Substitutions in a nanobody against ribosomal protein uS17

The target is small ribosomal subunit protein uS17 from Coxiella burnetii.

Target sequence: MNKNEKMVRSLMGTVVSNKMNDTVVVRVERRVKHPKYGKFIKRSTKIHAHDKGNGCQIGDIVTIRECRPISKTKSWTLVKINERAEKVE

Starting nanobody, numbered sequentially rather than by an antibody scheme: EVQLLESGGGEVQPGGSLRLSCAASGFSVSDYTMSWYRQAPGKQREWVSVIDDDGGAYYAESVKGRFTISRDNAKNTLYLQMSSLRAEDTAVYYCVRIDFDNSGPEDKFKRYWGQGTLVTVKP

This is the structural model for those sequences.
């Protein structure tokens, strides 16, 4: 049973942009219940996350977590790079 | 049952073009993150391109401007249009569906791989 680590929301997704300083844009998938039909539909969203030093490359699979706002559009930070785009198992 | 079948590979001269196709079954390509990966001889597999559920397309720097990912939802088929091919593009190309599972105590992902199609760019 995981303790307080799961109180902090984390998401895994694919890096789709690394052009901004210390910022990575991560595409994440969510399943949301359709309010009218009651079945789950799939949604994607782009999240700006802090990536100090710009370590991520486009195509990397990464884990991000919510954090206190760093800027107006950036309230997520990089936790780890799960798999590099150039080193896929 | 998820199945991915690539086709369209072959031999081509440098500067040439090929279109790869990936026929999917067991799911709708419009509902998932769909990607192309490739593996050159003696190298590890690497990401090439991904297409979002809203049609947004993203590319590895090494192929940007030369490759175009697309899909045809009516045919349930993913495409990779390759142009200006170079010797370093020689590889087995794989169609991939990536599932992210963010629901459990730890985040996980899983790839479903096709069998691959060989592209050879002759010198």

All structures here are predicted, and every outcome comes from comparing computed interfaces rather than from a measurement.

With the starting nanobody as our template, what does T33Y do? The binder's Thr33, in CDR1, hydrogen bonds to the target's Arg27 and Glu29. The mutant ranks far worse and is set aside. It has no reliable predicted placement, so we can only infer that a tyrosine ring is too bulky for a spot where a small polar side chain fits.

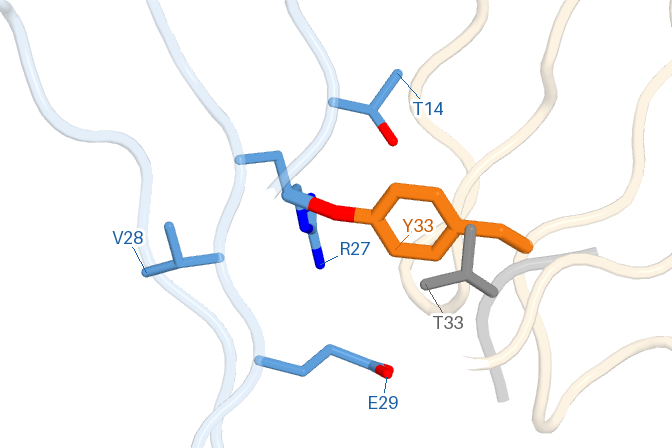
T33Y, with the old side chain in gray, the new one in orange, and the target's Thr14, Arg27, Val28 and Glu29 in blue. In every panel, a dashed line is a polar contact in that particular model; some don't hold up in repeat predictions, and the text doesn't count them.

How does F109I fare in CDR3, where the binder's Phe109 rests against the target's Met12, Ile61 and Glu83? It ranks worse, and we keep phenylalanine. The modelled complex is too uncertain to show new contacts. Isoleucine is also hydrophobic, but its shorter, branched shape probably cannot cover the same surface as a flat ring.

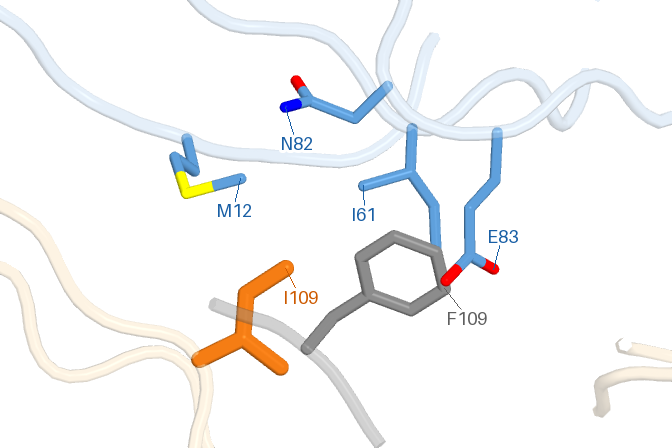
F109I beside the target's Met12, Ile61, Asn82 and Glu83.

The binder's Asn102, also in CDR3, lies against the target's Leu11 and hydrogen bonds to the backbone of Met12. What follows from N102M? The ranking hardly moves, and the template stays. Methionine keeps the Leu11 contact but gives up the hydrogen bond. Elsewhere, the target's Lys46 trades a salt bridge with the binder's Asp54 for a hydrogen bond with Tyr58, and the binder's Asp107 loses its bond to the target's Ser10. These gains and losses may roughly cancel.

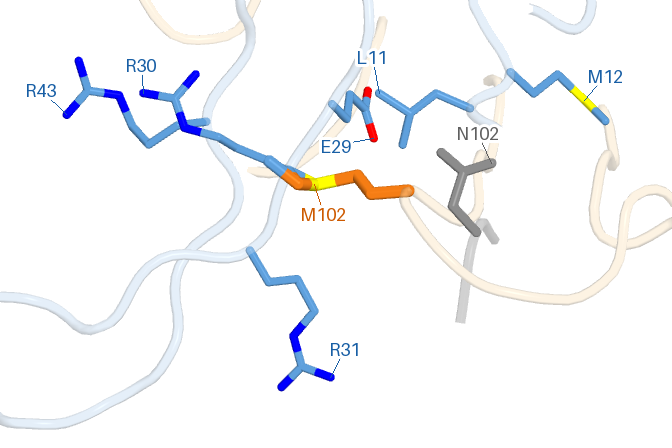
N102M with nearby target residues, including Leu11, Met12 and Glu29.

What about F100L, given that the ring of Phe100 in the binder's CDR3 lies across the target's Met12, Gly13 and Ile61? This mutant ranks far worse and is dropped. Its position on the target is unresolved. Glycine leaves the backbone of a strand exposed, and a flat ring plausibly covers such a surface much better than leucine does.

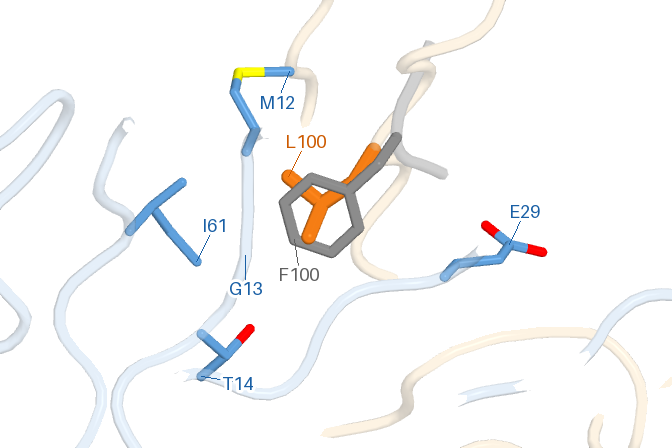
F100L near the target's Met12, Gly13 and Ile61.

And if F100S puts a small polar group in place of that ring over Met12, Gly13 and Ile61? It too ranks far worse, so Phe100 remains. There is no trustworthy complex to inspect, but serine and leucine together suggest that the site needs a broad aromatic face.

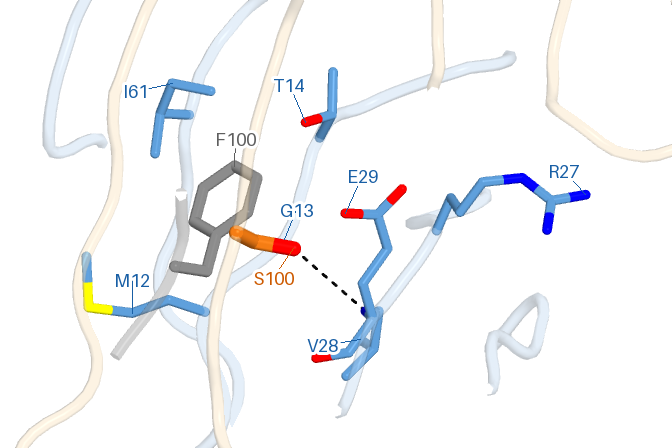
F100S among target residues that include Met12, Gly13, Thr14 and Ile61.

Return to the binder's Asn102, with its contact to the target's Leu11 and its bond to the Met12 backbone. Where does N102L land? Far worse than the template, which we retain. The prediction settles on no dependable arrangement. Losing the hydrogen bond cannot be the whole explanation, since methionine loses it too. Perhaps leucine's bulky nonpolar fork fits poorly where a flat amide or a flexible, unbranched chain can be accommodated.

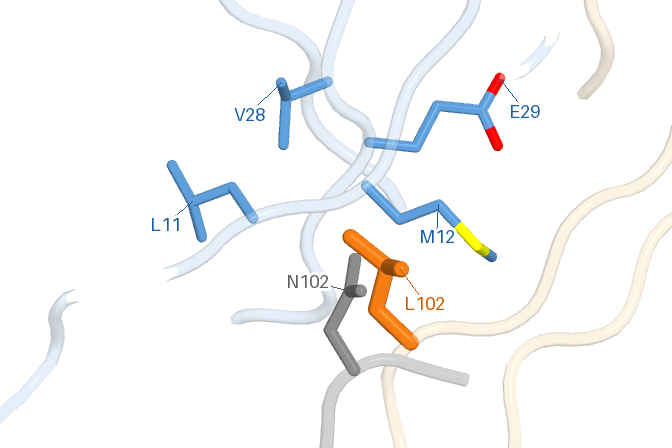
N102L alongside the target's Leu11, Met12, Val28 and Glu29.

Arg111 in the binder's CDR3 forms a salt bridge with the target's Glu83. What would you expect of R111Y? The mutant ranks far worse, and arginine stays. Its contacts cannot be read with confidence, but tyrosine has no positive charge to offer the glutamate, and its rigid ring may also be hard to fit.

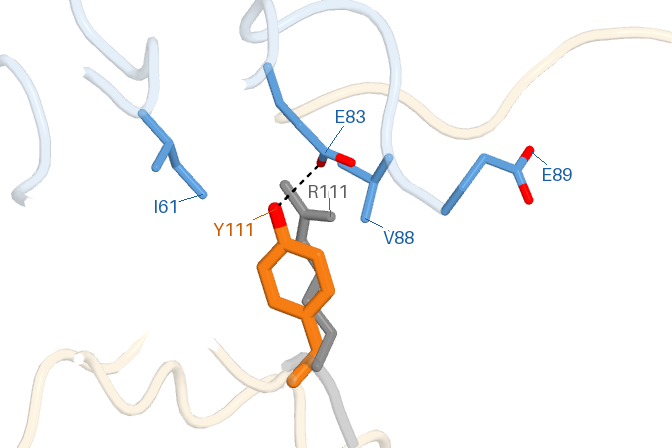
R111Y with the target's Ile61, Glu83, Val88 and Glu89.

In CDR2, the binder's Asp53 makes a salt bridge with the target's Arg27 and a hydrogen bond with Ser44. How does D53S compare? It ranks about the same and is not adopted. Serine only grazes the target's Lys42, and the bridge from the binder's Asp54 to the target's Lys46 also disappears. These charge pairs seem to add little, perhaps because water competes well for them.

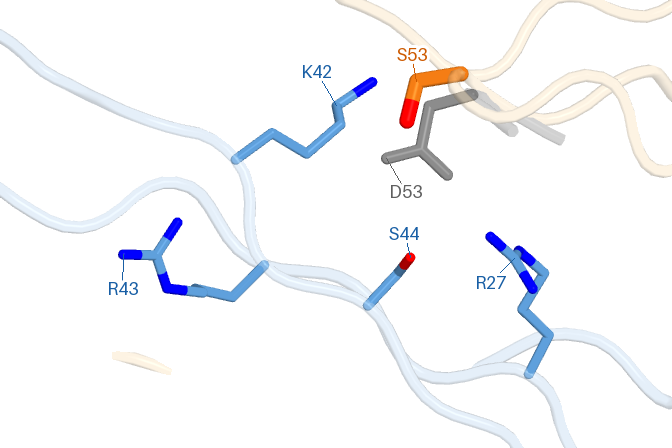
D53S near the target's Arg27, Lys42, Arg43 and Ser44.

What happens with D107P, where Asp107 of the binder's CDR3 hydrogen bonds to the target's Ser10 and leans on Leu11 and Met12? The mutant ranks better and becomes the template. Proline gives up the hydrogen bond and nestles against Ser10, Leu11 and Met12. Its nonpolar ring probably suits this largely hydrophobic stretch better than a carboxylate, and it may also stiffen the loop in a useful shape.

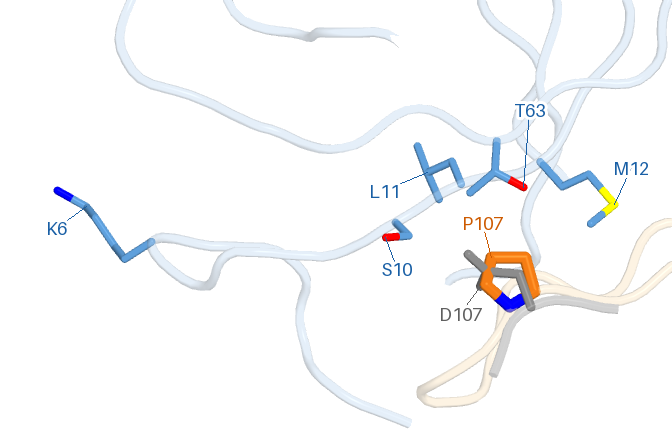
D107P with neighboring target residues, including Ser10, Leu11 and Met12.

In this template, Tyr32 of the binder's CDR1 just brushes the target's Lys42. What does Y32N change? The ranking is essentially level, so the substitution is not carried forward. Asparagine forms a hydrogen bond to Lys42, but a bond to a flexible lysine may be worth little more than the bonds to water it replaces.

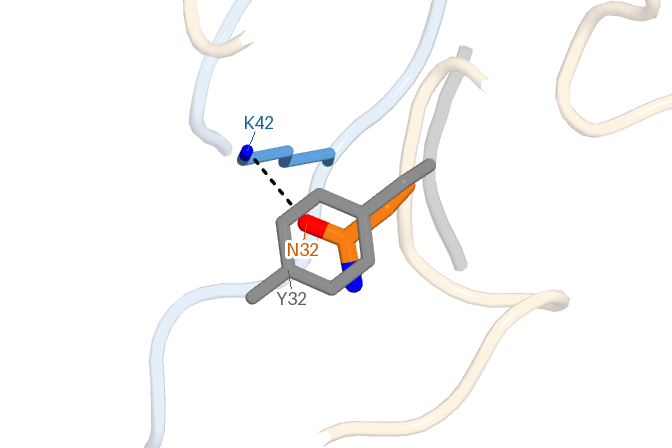
Y32N beside the target's Lys42.

With Pro107 in place, the binder's Phe100 sits against the target's Met12, Gly13 and Glu29. How does F100S do on this background? Once more it ranks far worse and is discarded. No credible placement emerges, which suggests that the proline cannot make up for the missing ring.

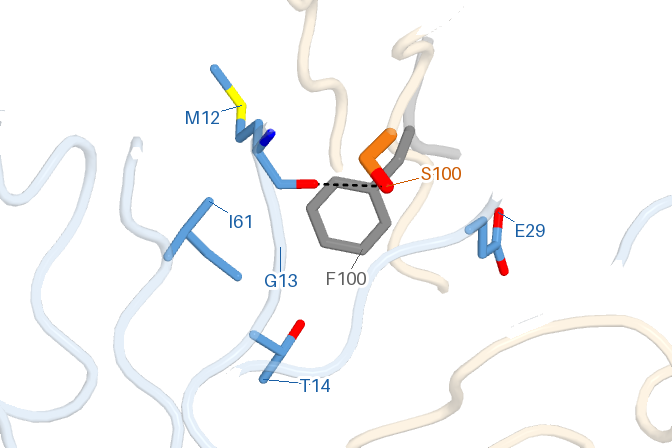
F100S with the target's Met12, Gly13, Thr14, Glu29 and Ile61.

The binder's Asp54, in CDR2, now pairs with the target's Arg27. What is the effect of D54Q? The mutant ranks about even with the template, which is unchanged. Glutamine finds no lasting contact with the target, so the salt bridge it removes appears dispensable.

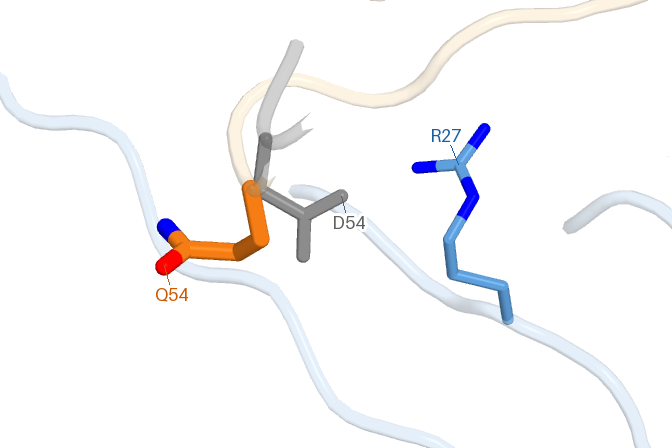
D54Q next to the target's Arg27.

Nearby in CDR2, the binder's Asp52 both presses against the target's Arg27 and forms a salt bridge with it. Where would you place D52F? It ranks better, and Phe52 joins Pro107 in the template. The ring lies against the target's Thr14, Val16 and Arg27, while the binder's Tyr58 gains a hydrogen bond to that arginine. The likely advantage is wider nonpolar contact: threonine and valine offer methyl groups, and arginine has a long stem and a flat head on which a ring can rest.

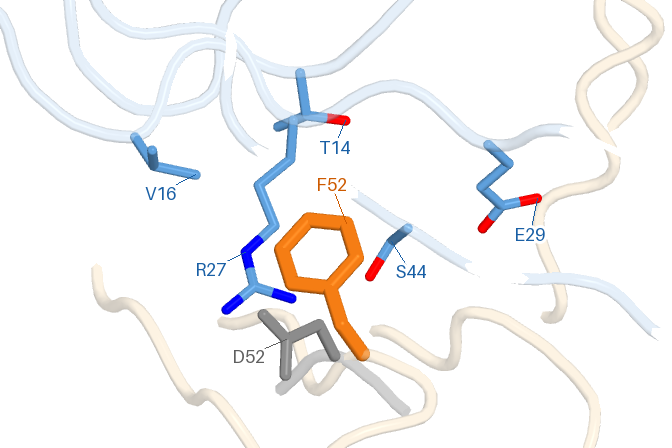
D52F among target residues that include Thr14, Val16 and Arg27.

What does I98P do in CDR3, where the binder's Ile98 makes only glancing contact with the target's Glu29? The rank is much the same, and we keep isoleucine. Proline scarcely reaches Glu29 either. Elsewhere, the binder's Asp31 gains contacts with the target's Lys39, Ile41 and Lys42, while framework residues Tyr37 and Arg45 lose theirs with the target's Val88. A gain at one edge of the interface may offset a loss at another.

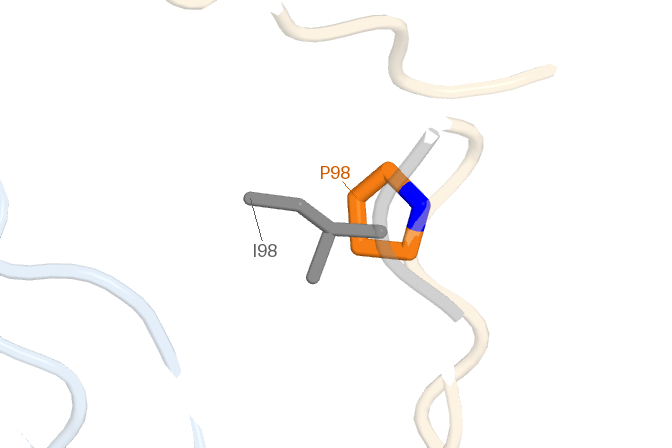
I98P, with no target residue close enough to be drawn.

The binder's Asp54 still bridges to the target's Arg27, so what comes of D54I? It ranks neither better nor worse, and the template holds. Isoleucine settles against the target's Ser44. The binder's Asp53 pairs with the target's Lys42 but nears the like charge of Glu29, its Tyr58 switches from the target's Arg27 to Lys46, and its Arg45 loses a bond to the target's Glu89 backbone. Taken with glutamine, this suggests that position 54 tolerates quite different chemistry.

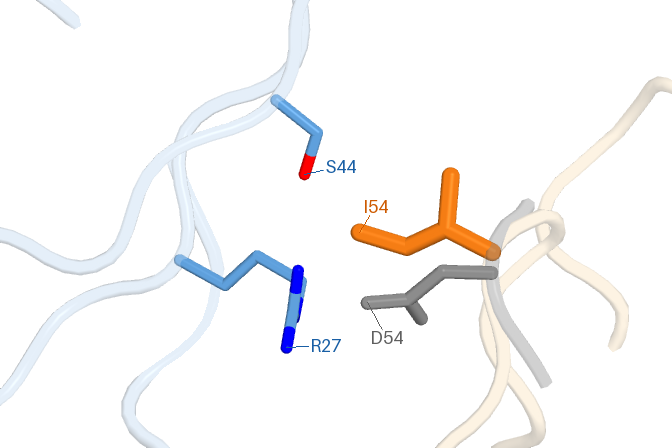
D54I near the target's Arg27 and Ser44.

Gly56 in the binder's CDR2 hardly meets the target's Arg27. What if G56Q gives it a side chain? The mutant ranks about the same and is left behind. Glutamine hydrogen bonds to the target's Arg27 and Lys46, but the binder's Tyr58 and Arg45 lose their bonds to Arg27 and the Glu89 backbone, respectively. This looks like an exchange of polar contacts with little net benefit.

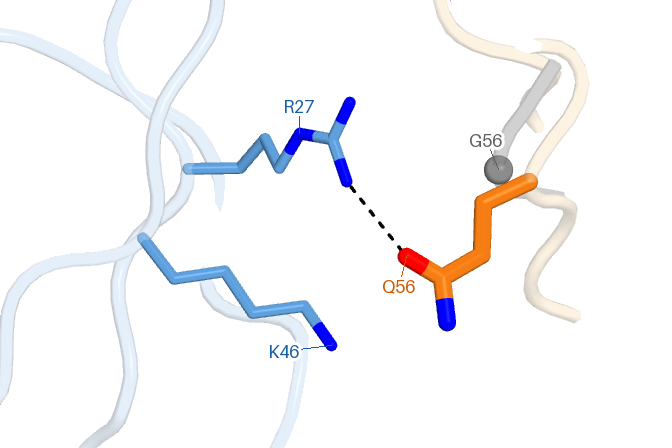
G56Q with the target's Arg27 and Lys46.

How does Y32N fare in the template carrying both Phe52 and Pro107, where the binder's Tyr32 still only skims the target's Lys42? This time it ranks better, and it is kept. Asparagine makes equally faint contact with Lys42, and the binder's Arg97 now comes near that lysine, which should if anything repel it. The contacts do not explain the improvement. Since the same substitution is neutral before Phe52 arrives, its effect may depend on the background.

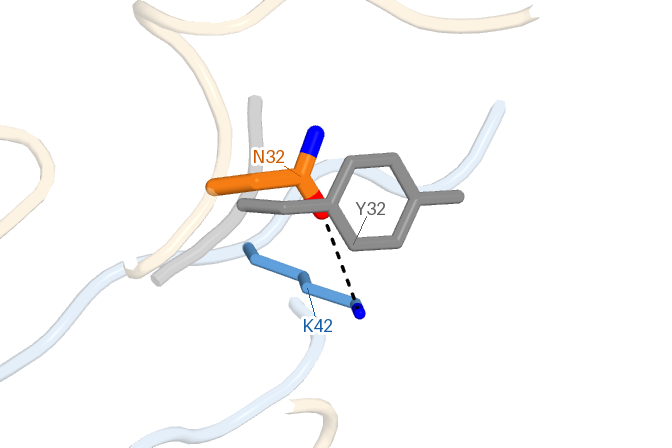
Y32N shown with the target's Lys42.

The best design overall carries Y32N, D52F and D107P. It ranks far better than the starting nanobody, and its interface is predicted with confidence.

Its sequence: EVQLLESGGGEVQPGGSLRLSCAASGFSVSDNTMSWYRQAPGKQREWVSVIFDDGGAYYAESVKGRFTISRDNAKNTLYLQMSSLRAEDTAVYYCVRIDFDNSGPEPKFKRYWGQGTLVTVKP

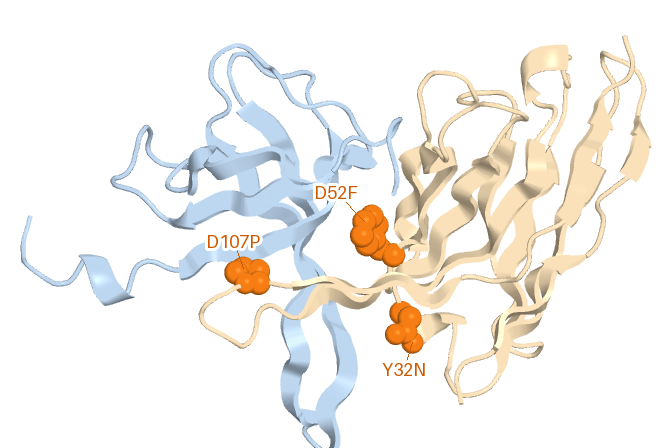
The whole final complex, with the target in pale blue, the binder in pale orange, and the side chains that differ from the start as orange spheres.

What, then, does this target want from a binder? The predictions favor a CDR3 that covers the target's strand from Ser10 to Gly13 and the nearby Ile61, using aromatic rings at binder positions 100 and 109 and a proline at 107. They favor arginine at 111, facing the target's Glu83, and a small polar threonine at 33, bonded to the target's Glu29. In CDR2, they prefer phenylalanine to aspartate at 52, over the target's Thr14, Val16 and Arg27. Asparagine at 32 helps only in the template that has this ring. The modelled interface also draws on framework residues that no mutant tests: Tyr37, Arg45 and Trp113 meet the target's Val88, and Trp47 meets its Ile58, Gly59 and Ala85.

The predictions argue against smaller, nonaromatic side chains at binder positions 100 and 109, against tyrosine at 33 or 111, and against leucine at 102, where asparagine or methionine serves. They are largely indifferent to the substitutions tried at 53, 54, 56 and 98. On this surface they favor rings fitted closely against the target's strands, while an extra hydrogen bond does not by itself make a design rank better.